# Fitting an antibody to an IrrE-like protein

How does an antibody grip a surface where charged groups, exposed backbone and oily side chains lie side by side? Burying hydrocarbon pays, but polar groups stripped of water need new partners. This site belongs to an IrrE N-terminal-like domain-containing protein from a Vulcanimicrobiota bacterium.

Target: MNLRRAFEMAREFSVRIEHADLGTWGAHELRSEYDPSGPVIRVNQRVIESLRANEAAQFISMAVGHELYHHLEHRGDVDRVADRKARERAADAFALELLNQCHFERNEVEPRSWLTEKGF

Starting antibody variable domains: VH: QVQLVESGGGSVQPGRSLRLSCEASGFDFEEHVMHWVRQPPGKGLEWVSSINSKGTSTAYADSVKGRFTISRDNARNSLYLQMNSLRLEDTAFYYCAKLYGIFVLPGSALAYWGQGTLVTVSS VL: QSVLTQPPSASGTPGQRVTISCSGSSSNIGRFALYWYQQLPGTAPKLLIYRNSGRPSGVPDRFSGSRSGTSASLAISGLRSEDEADYYCAAVYFRSVATVVFGTGTKVTVL

Every structure here is a model, and every effect on binding is predicted from it, not measured. Antibody residues are marked heavy or light and numbered sequentially along each chain; all others are the target's.

## Serine in place of light Phe94

This CDR-L3 ring rests against target Met9 and Phe13. What does a small hydroxyl do there?

The candidate ranks far below the start, which remains the working design. It cannot be placed reliably on the target, plausibly because a hydrophobic anchor is gone.

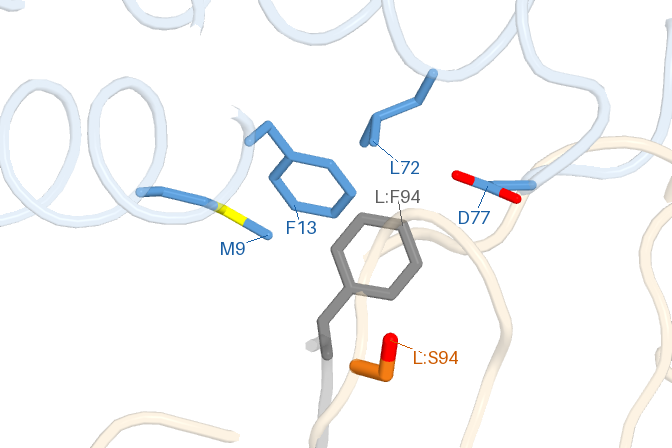
Serine (orange) in place of light Phe94 (gray), overlaid on the earlier pose near target Met9, Phe13 and Leu72 (blue). Here and below, any dashes link polar atoms that lie close in one sampled model; only those that persist from model to model count as bonds in the text.

## Arginine in place of heavy Ser53

In CDR-H2, serine hydrogen-bonds to the backbone of target Gly76. How does a long cation compare?

It ranks higher and becomes the working design. Arginine keeps the backbone pairing with Gly76, bonds to the backbones of Glu73 and Val78, and lies against Asp79 and Arg80. That reach apparently outweighs a lost salt bridge between light Arg51 and target Glu97.

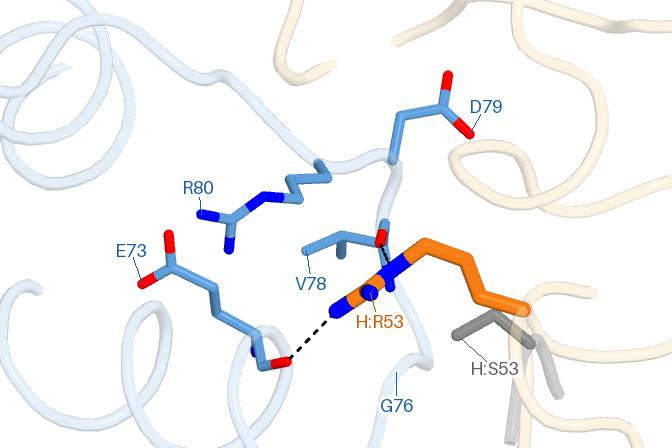
Arginine in place of heavy Ser53, with target Glu73, Gly76 and Val78 to Arg80.

## Tyrosine in place of heavy Phe103, phenylalanine in place of light Arg31

The CDR-H3 ring touches target Tyr69, Val78 and Phe94, while the CDR-L1 arginine's backbone bonds to Gln101. What follows from adding a hydroxyl and removing a charge?

The pair is computed to be favorable and is kept. Tyrosine settles against Ala86, Arg89 and Ala90, the Gln101 bond persists, and light Asn52 gains a hydrogen bond to Glu97. Neither mutation can be credited alone.

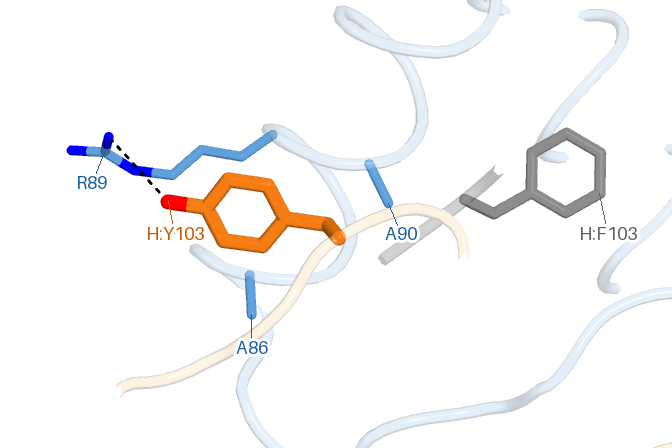
Tyrosine in place of heavy Phe103 near target Ala86, Arg89 and Ala90, with the old binder overlaid on the new pose.

## Leucine in place of light Gly30, valine in place of light Phe32

In CDR-L1, glycine's backbone bonds to target Arg5. The phenylalanine covers target Phe94 and Glu97, its backbone bonding to Gln101. What if bulk shifts between these positions?

This candidate scores below the working design and is dropped. Leucine touches Arg5, and valine keeps only target Phe94. The lost backbone bonds and reduced coverage may both contribute.

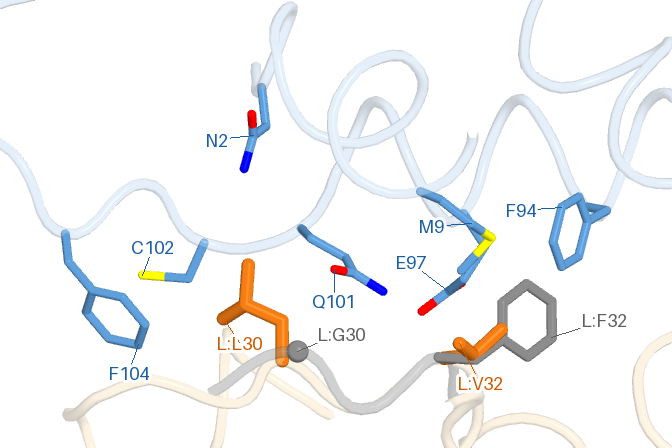
Leucine and valine in place of light Gly30 and Phe32, near target Phe94, Glu97 and Gln101.

## Proline in place of heavy Arg53, arginine in place of light Ser96

Heavy Arg53 holds the target backbone at Glu73, Gly76 and Val78; the CDR-L3 serine merely grazes Phe13, Arg75 and Asp77. How does relocating the arginine fare?

It is expected to reduce affinity sharply and is discarded. The new arginine's backbone bonds to Arg75, but proline only touches Gly76, and heavy Asn52 loses its hydrogen bonds. Proline, rigid and unable to donate such bonds, may disrupt CDR-H2.

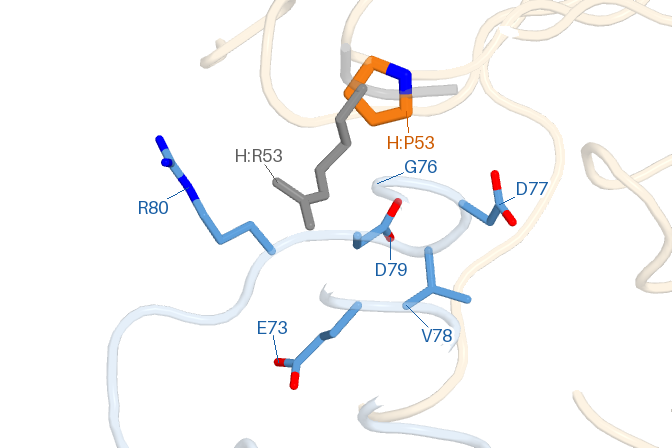
Proline in place of heavy Arg53, with target Glu73 and Gly76 to Arg80.

## Aspartate in place of heavy Asn52, tyrosine in place of light Val97

The CDR-H2 asparagine bonds to target Asp77 and the Arg75 backbone; the CDR-L3 valine brushes Asp77. What do an acid and a ring bring?

Together they rank lower and are set aside. Aspartate loses those bonds and sits near Asp77, suggesting charge repulsion, while tyrosine finds no lasting partner.

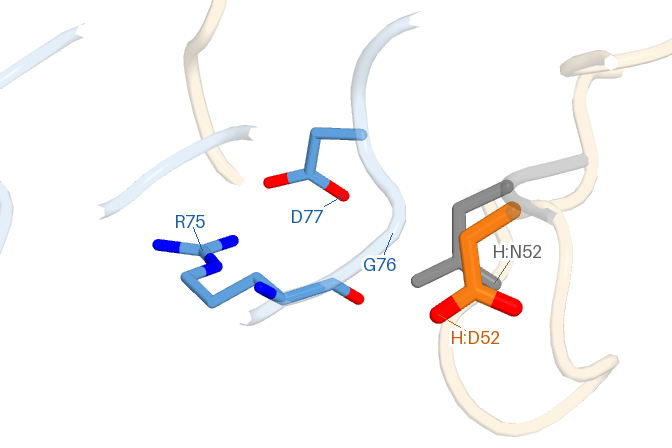
Aspartate in place of heavy Asn52, with target Arg75, Gly76 and Asp77.

## Phenylalanine in place of heavy His32, leucine in place of light Asn52

The CDR-H1 histidine leans on target Asp79, and the CDR-L2 asparagine bonds to Glu97. What happens when both turn nonpolar?

The pair is expected to enhance affinity and joins the working design. Phenylalanine still meets Asp79, leucine reaches His103, and light Asn28 gains contact with Phe104. Broader packing may explain the gain, though each mutation's share is unknown.

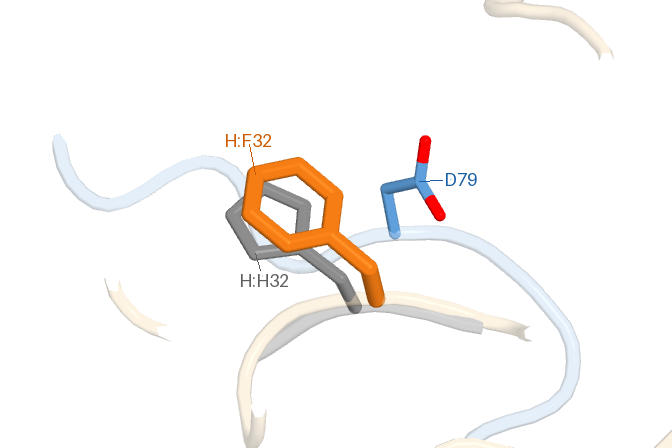
Phenylalanine in place of heavy His32, beside target Asp79.

## Lysine in place of heavy Phe32, phenylalanine in place of heavy Tyr103

Heavy Phe32 touches target Asp79; the tyrosine bonds to Arg89 and rests on Ala90. What comes of adding a charge and removing the hydroxyl?

The ranking hardly moves, so the working design stands. Lysine touches Asp79 without a salt bridge, and phenylalanine keeps only Ala90. Unless the effects cancel, the Arg89 bond seems to matter little.

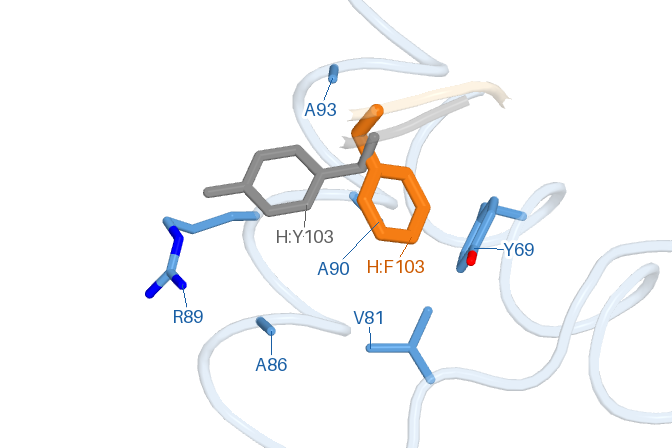
Phenylalanine in place of heavy Tyr103, near target Tyr69, Arg89 and Ala90.

## Glutamate in place of heavy Arg53

This arginine bonds to the target backbone and lies beside Asp79 and Arg80. How does the opposite charge fare?

It is computed to be strongly unfavorable and is rejected. No dependable pose emerges. Glutamate's side chain cannot donate to backbone carbonyls, and nearby acids probably repel it.

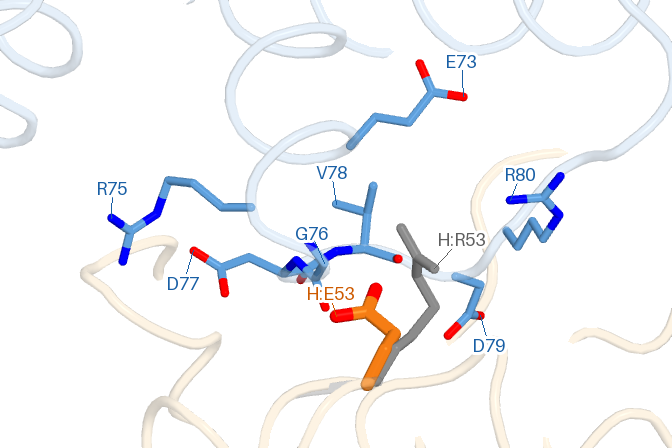
Glutamate in place of heavy Arg53, overlaid on the earlier pose near target Glu73 and Arg75 to Arg80.

## Glutamine in place of heavy Tyr103

The tyrosine lies on target Arg89 and Ala90, hydrogen-bonding to the former. Can a flexible amide stand in?

It scores about level, and tyrosine stays. Glutamine retains Ala90 but lets go of Arg89, suggesting that neither the ring nor its bond is essential.

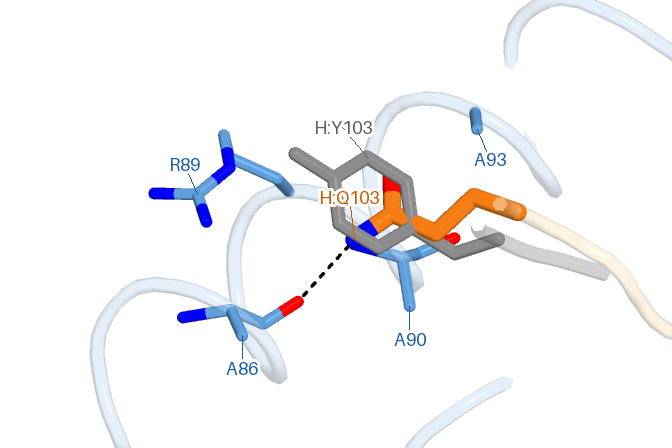
Glutamine in place of heavy Tyr103, with target Ala86, Arg89, Ala90 and Ala93.

## Tyrosine in place of heavy Lys98

This CDR-H3 lysine forms a salt bridge with target Asp79. How does a neutral donor compare?

The candidate ranks lower, so lysine remains. Tyrosine touches Asp79 and hydrogen-bonds to it, which apparently cannot repay the lost charge pairing. Heavy Leu105 also loses contact with Val81.

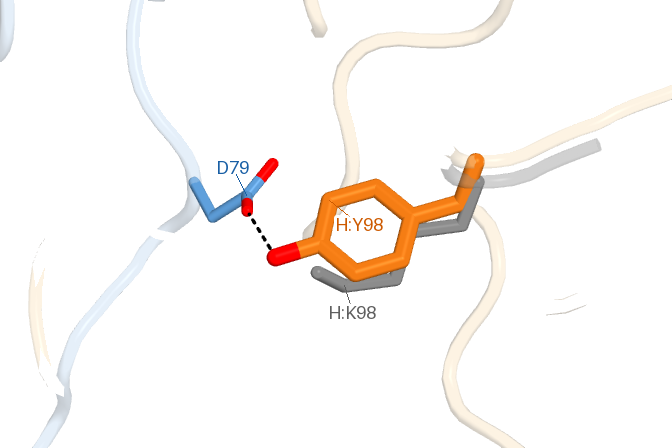
Tyrosine in place of heavy Lys98, beside target Asp79.

## Tyrosine in place of light Arg51, asparagine in place of light Arg95

In the working design, light Arg51 of CDR-L2 again forms a salt bridge with target Glu97, while light Arg95 of CDR-L3 skims Glu12 and Phe13. What does neutralizing both do?

The change is computed to be unfavorable and is not kept. Tyrosine still touches Glu97, and asparagine grazes Phe13. The missing salt bridge is a likely cause, though it is not tested alone.

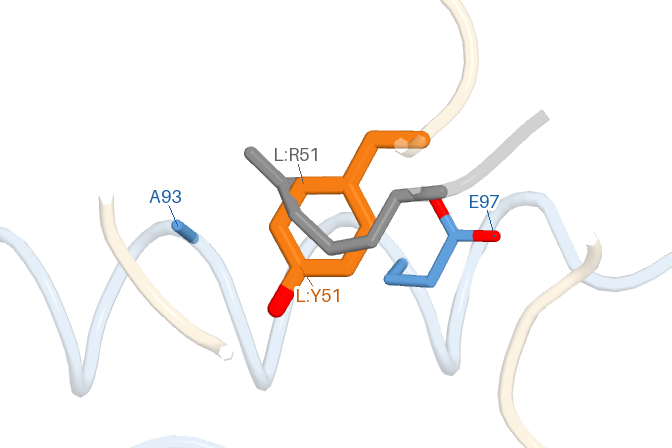
Tyrosine in place of light Arg51, with target Ala93 and Glu97.

## Leucine in place of heavy Phe32, valine in place of light Leu52

These positions touch target Asp79 and His103, respectively. What if both shrink?

The candidate ranks about the same, leaving the working design unchanged. Leucine keeps Asp79, while valine leaves His103 and just reaches Glu97. Both positions seem tolerant of some trimming.

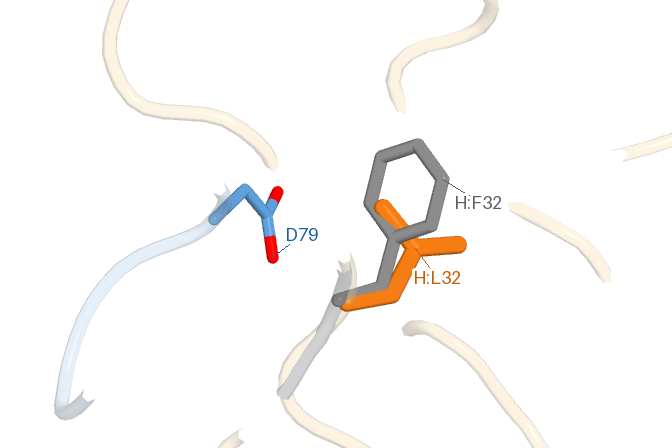
Leucine in place of heavy Phe32, beside target Asp79.

## Methionine in place of light Phe32

The ring now spans target Phe94, Glu97 and Leu98, and its backbone bonds to Gln101. How does a flexible hydrophobic chain compare?

Methionine scores below phenylalanine, which stays. It makes only glancing contact with Glu97 and Gln101. As the valine candidate also suggests, this surface may need a broad, flat partner.

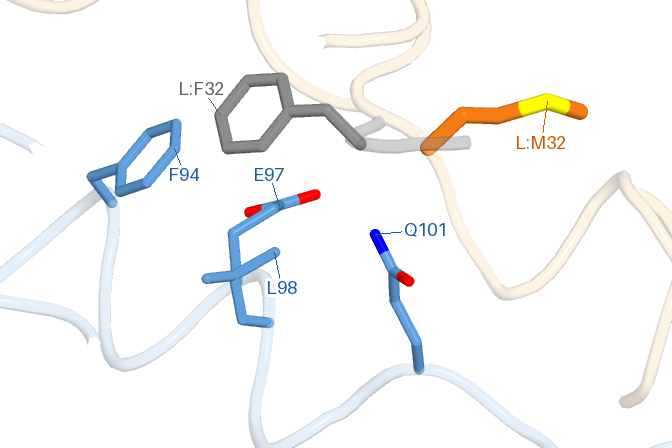
Methionine in place of light Phe32, with target Phe94, Glu97, Leu98 and Gln101.

## Tyrosine in place of heavy Asn52, valine in place of heavy Tyr103

The asparagine bonds to target Asp77 and the Arg75 backbone; heavy Tyr103 meets Arg89 and Ala90. What if the first grows and the second shrinks?

The pair ranks far lower and is dropped. The pose is too uncertain for contacts to explain why. Since heavy position 103 accepts glutamine, crowding at heavy position 52 is the likelier cause, though valine may contribute.

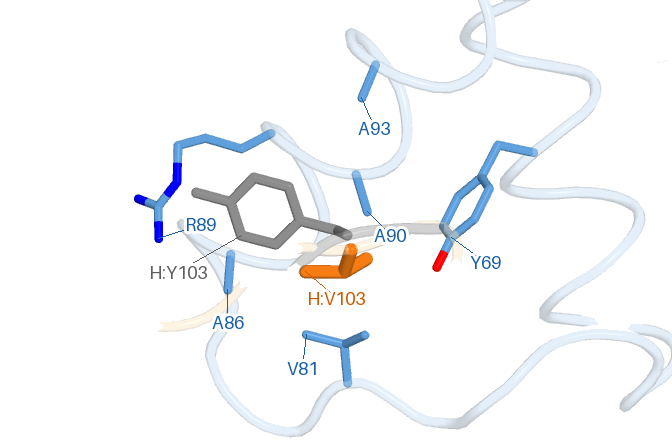
Valine in place of heavy Tyr103, near target Tyr69, Arg89 and Ala90.

## What does this target want?

The best design ranks far above the start, with a confidently predicted interface. It carries the new residues heavy Phe32, Arg53 and Tyr103, and light Phe31 and Leu52.

Final sequence: VH: QVQLVESGGGSVQPGRSLRLSCEASGFDFEEFVMHWVRQPPGKGLEWVSSINRKGTSTAYADSVKGRFTISRDNARNSLYLQMNSLRLEDTAFYYCAKLYGIYVLPGSALAYWGQGTLVTVSS VL: QSVLTQPPSASGTPGQRVTISCSGSSSNIGFFALYWYQQLPGTAPKLLIYRLSGRPSGVPDRFSGSRSGTSASLAISGLRSEDEADYYCAAVYFRSVATVVFGTGTKVTVL

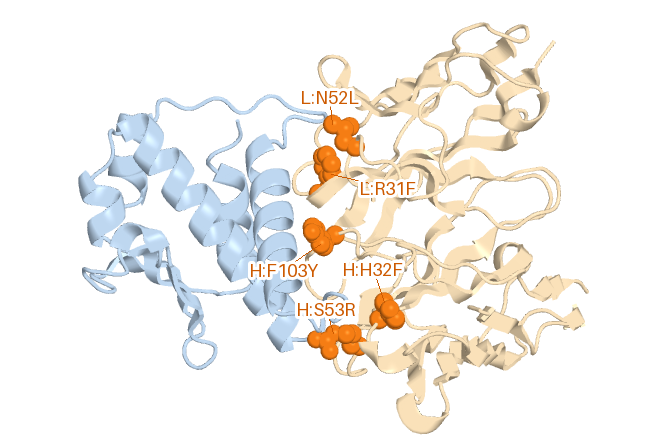
The final complex, with the target pale blue, the binder pale orange and the mutated side chains as orange spheres.

Along target Glu73 to Arg80, the predictions favor hydrogen-bond donors: a compact amide at heavy 52 and arginine at heavy 53. They favor cations at heavy 98 and light 51, facing Asp79 and Glu97, and aromatic rings at light 32 and light 94 against the helices. Heavy 32, heavy 103 and light 52 appear more forgiving.

The predictions argue against placing acids beside the target's acidic loop, putting proline at heavy 53 or bulk at heavy 52, neutralizing those cations, or trading those light-chain rings for smaller or more flexible side chains.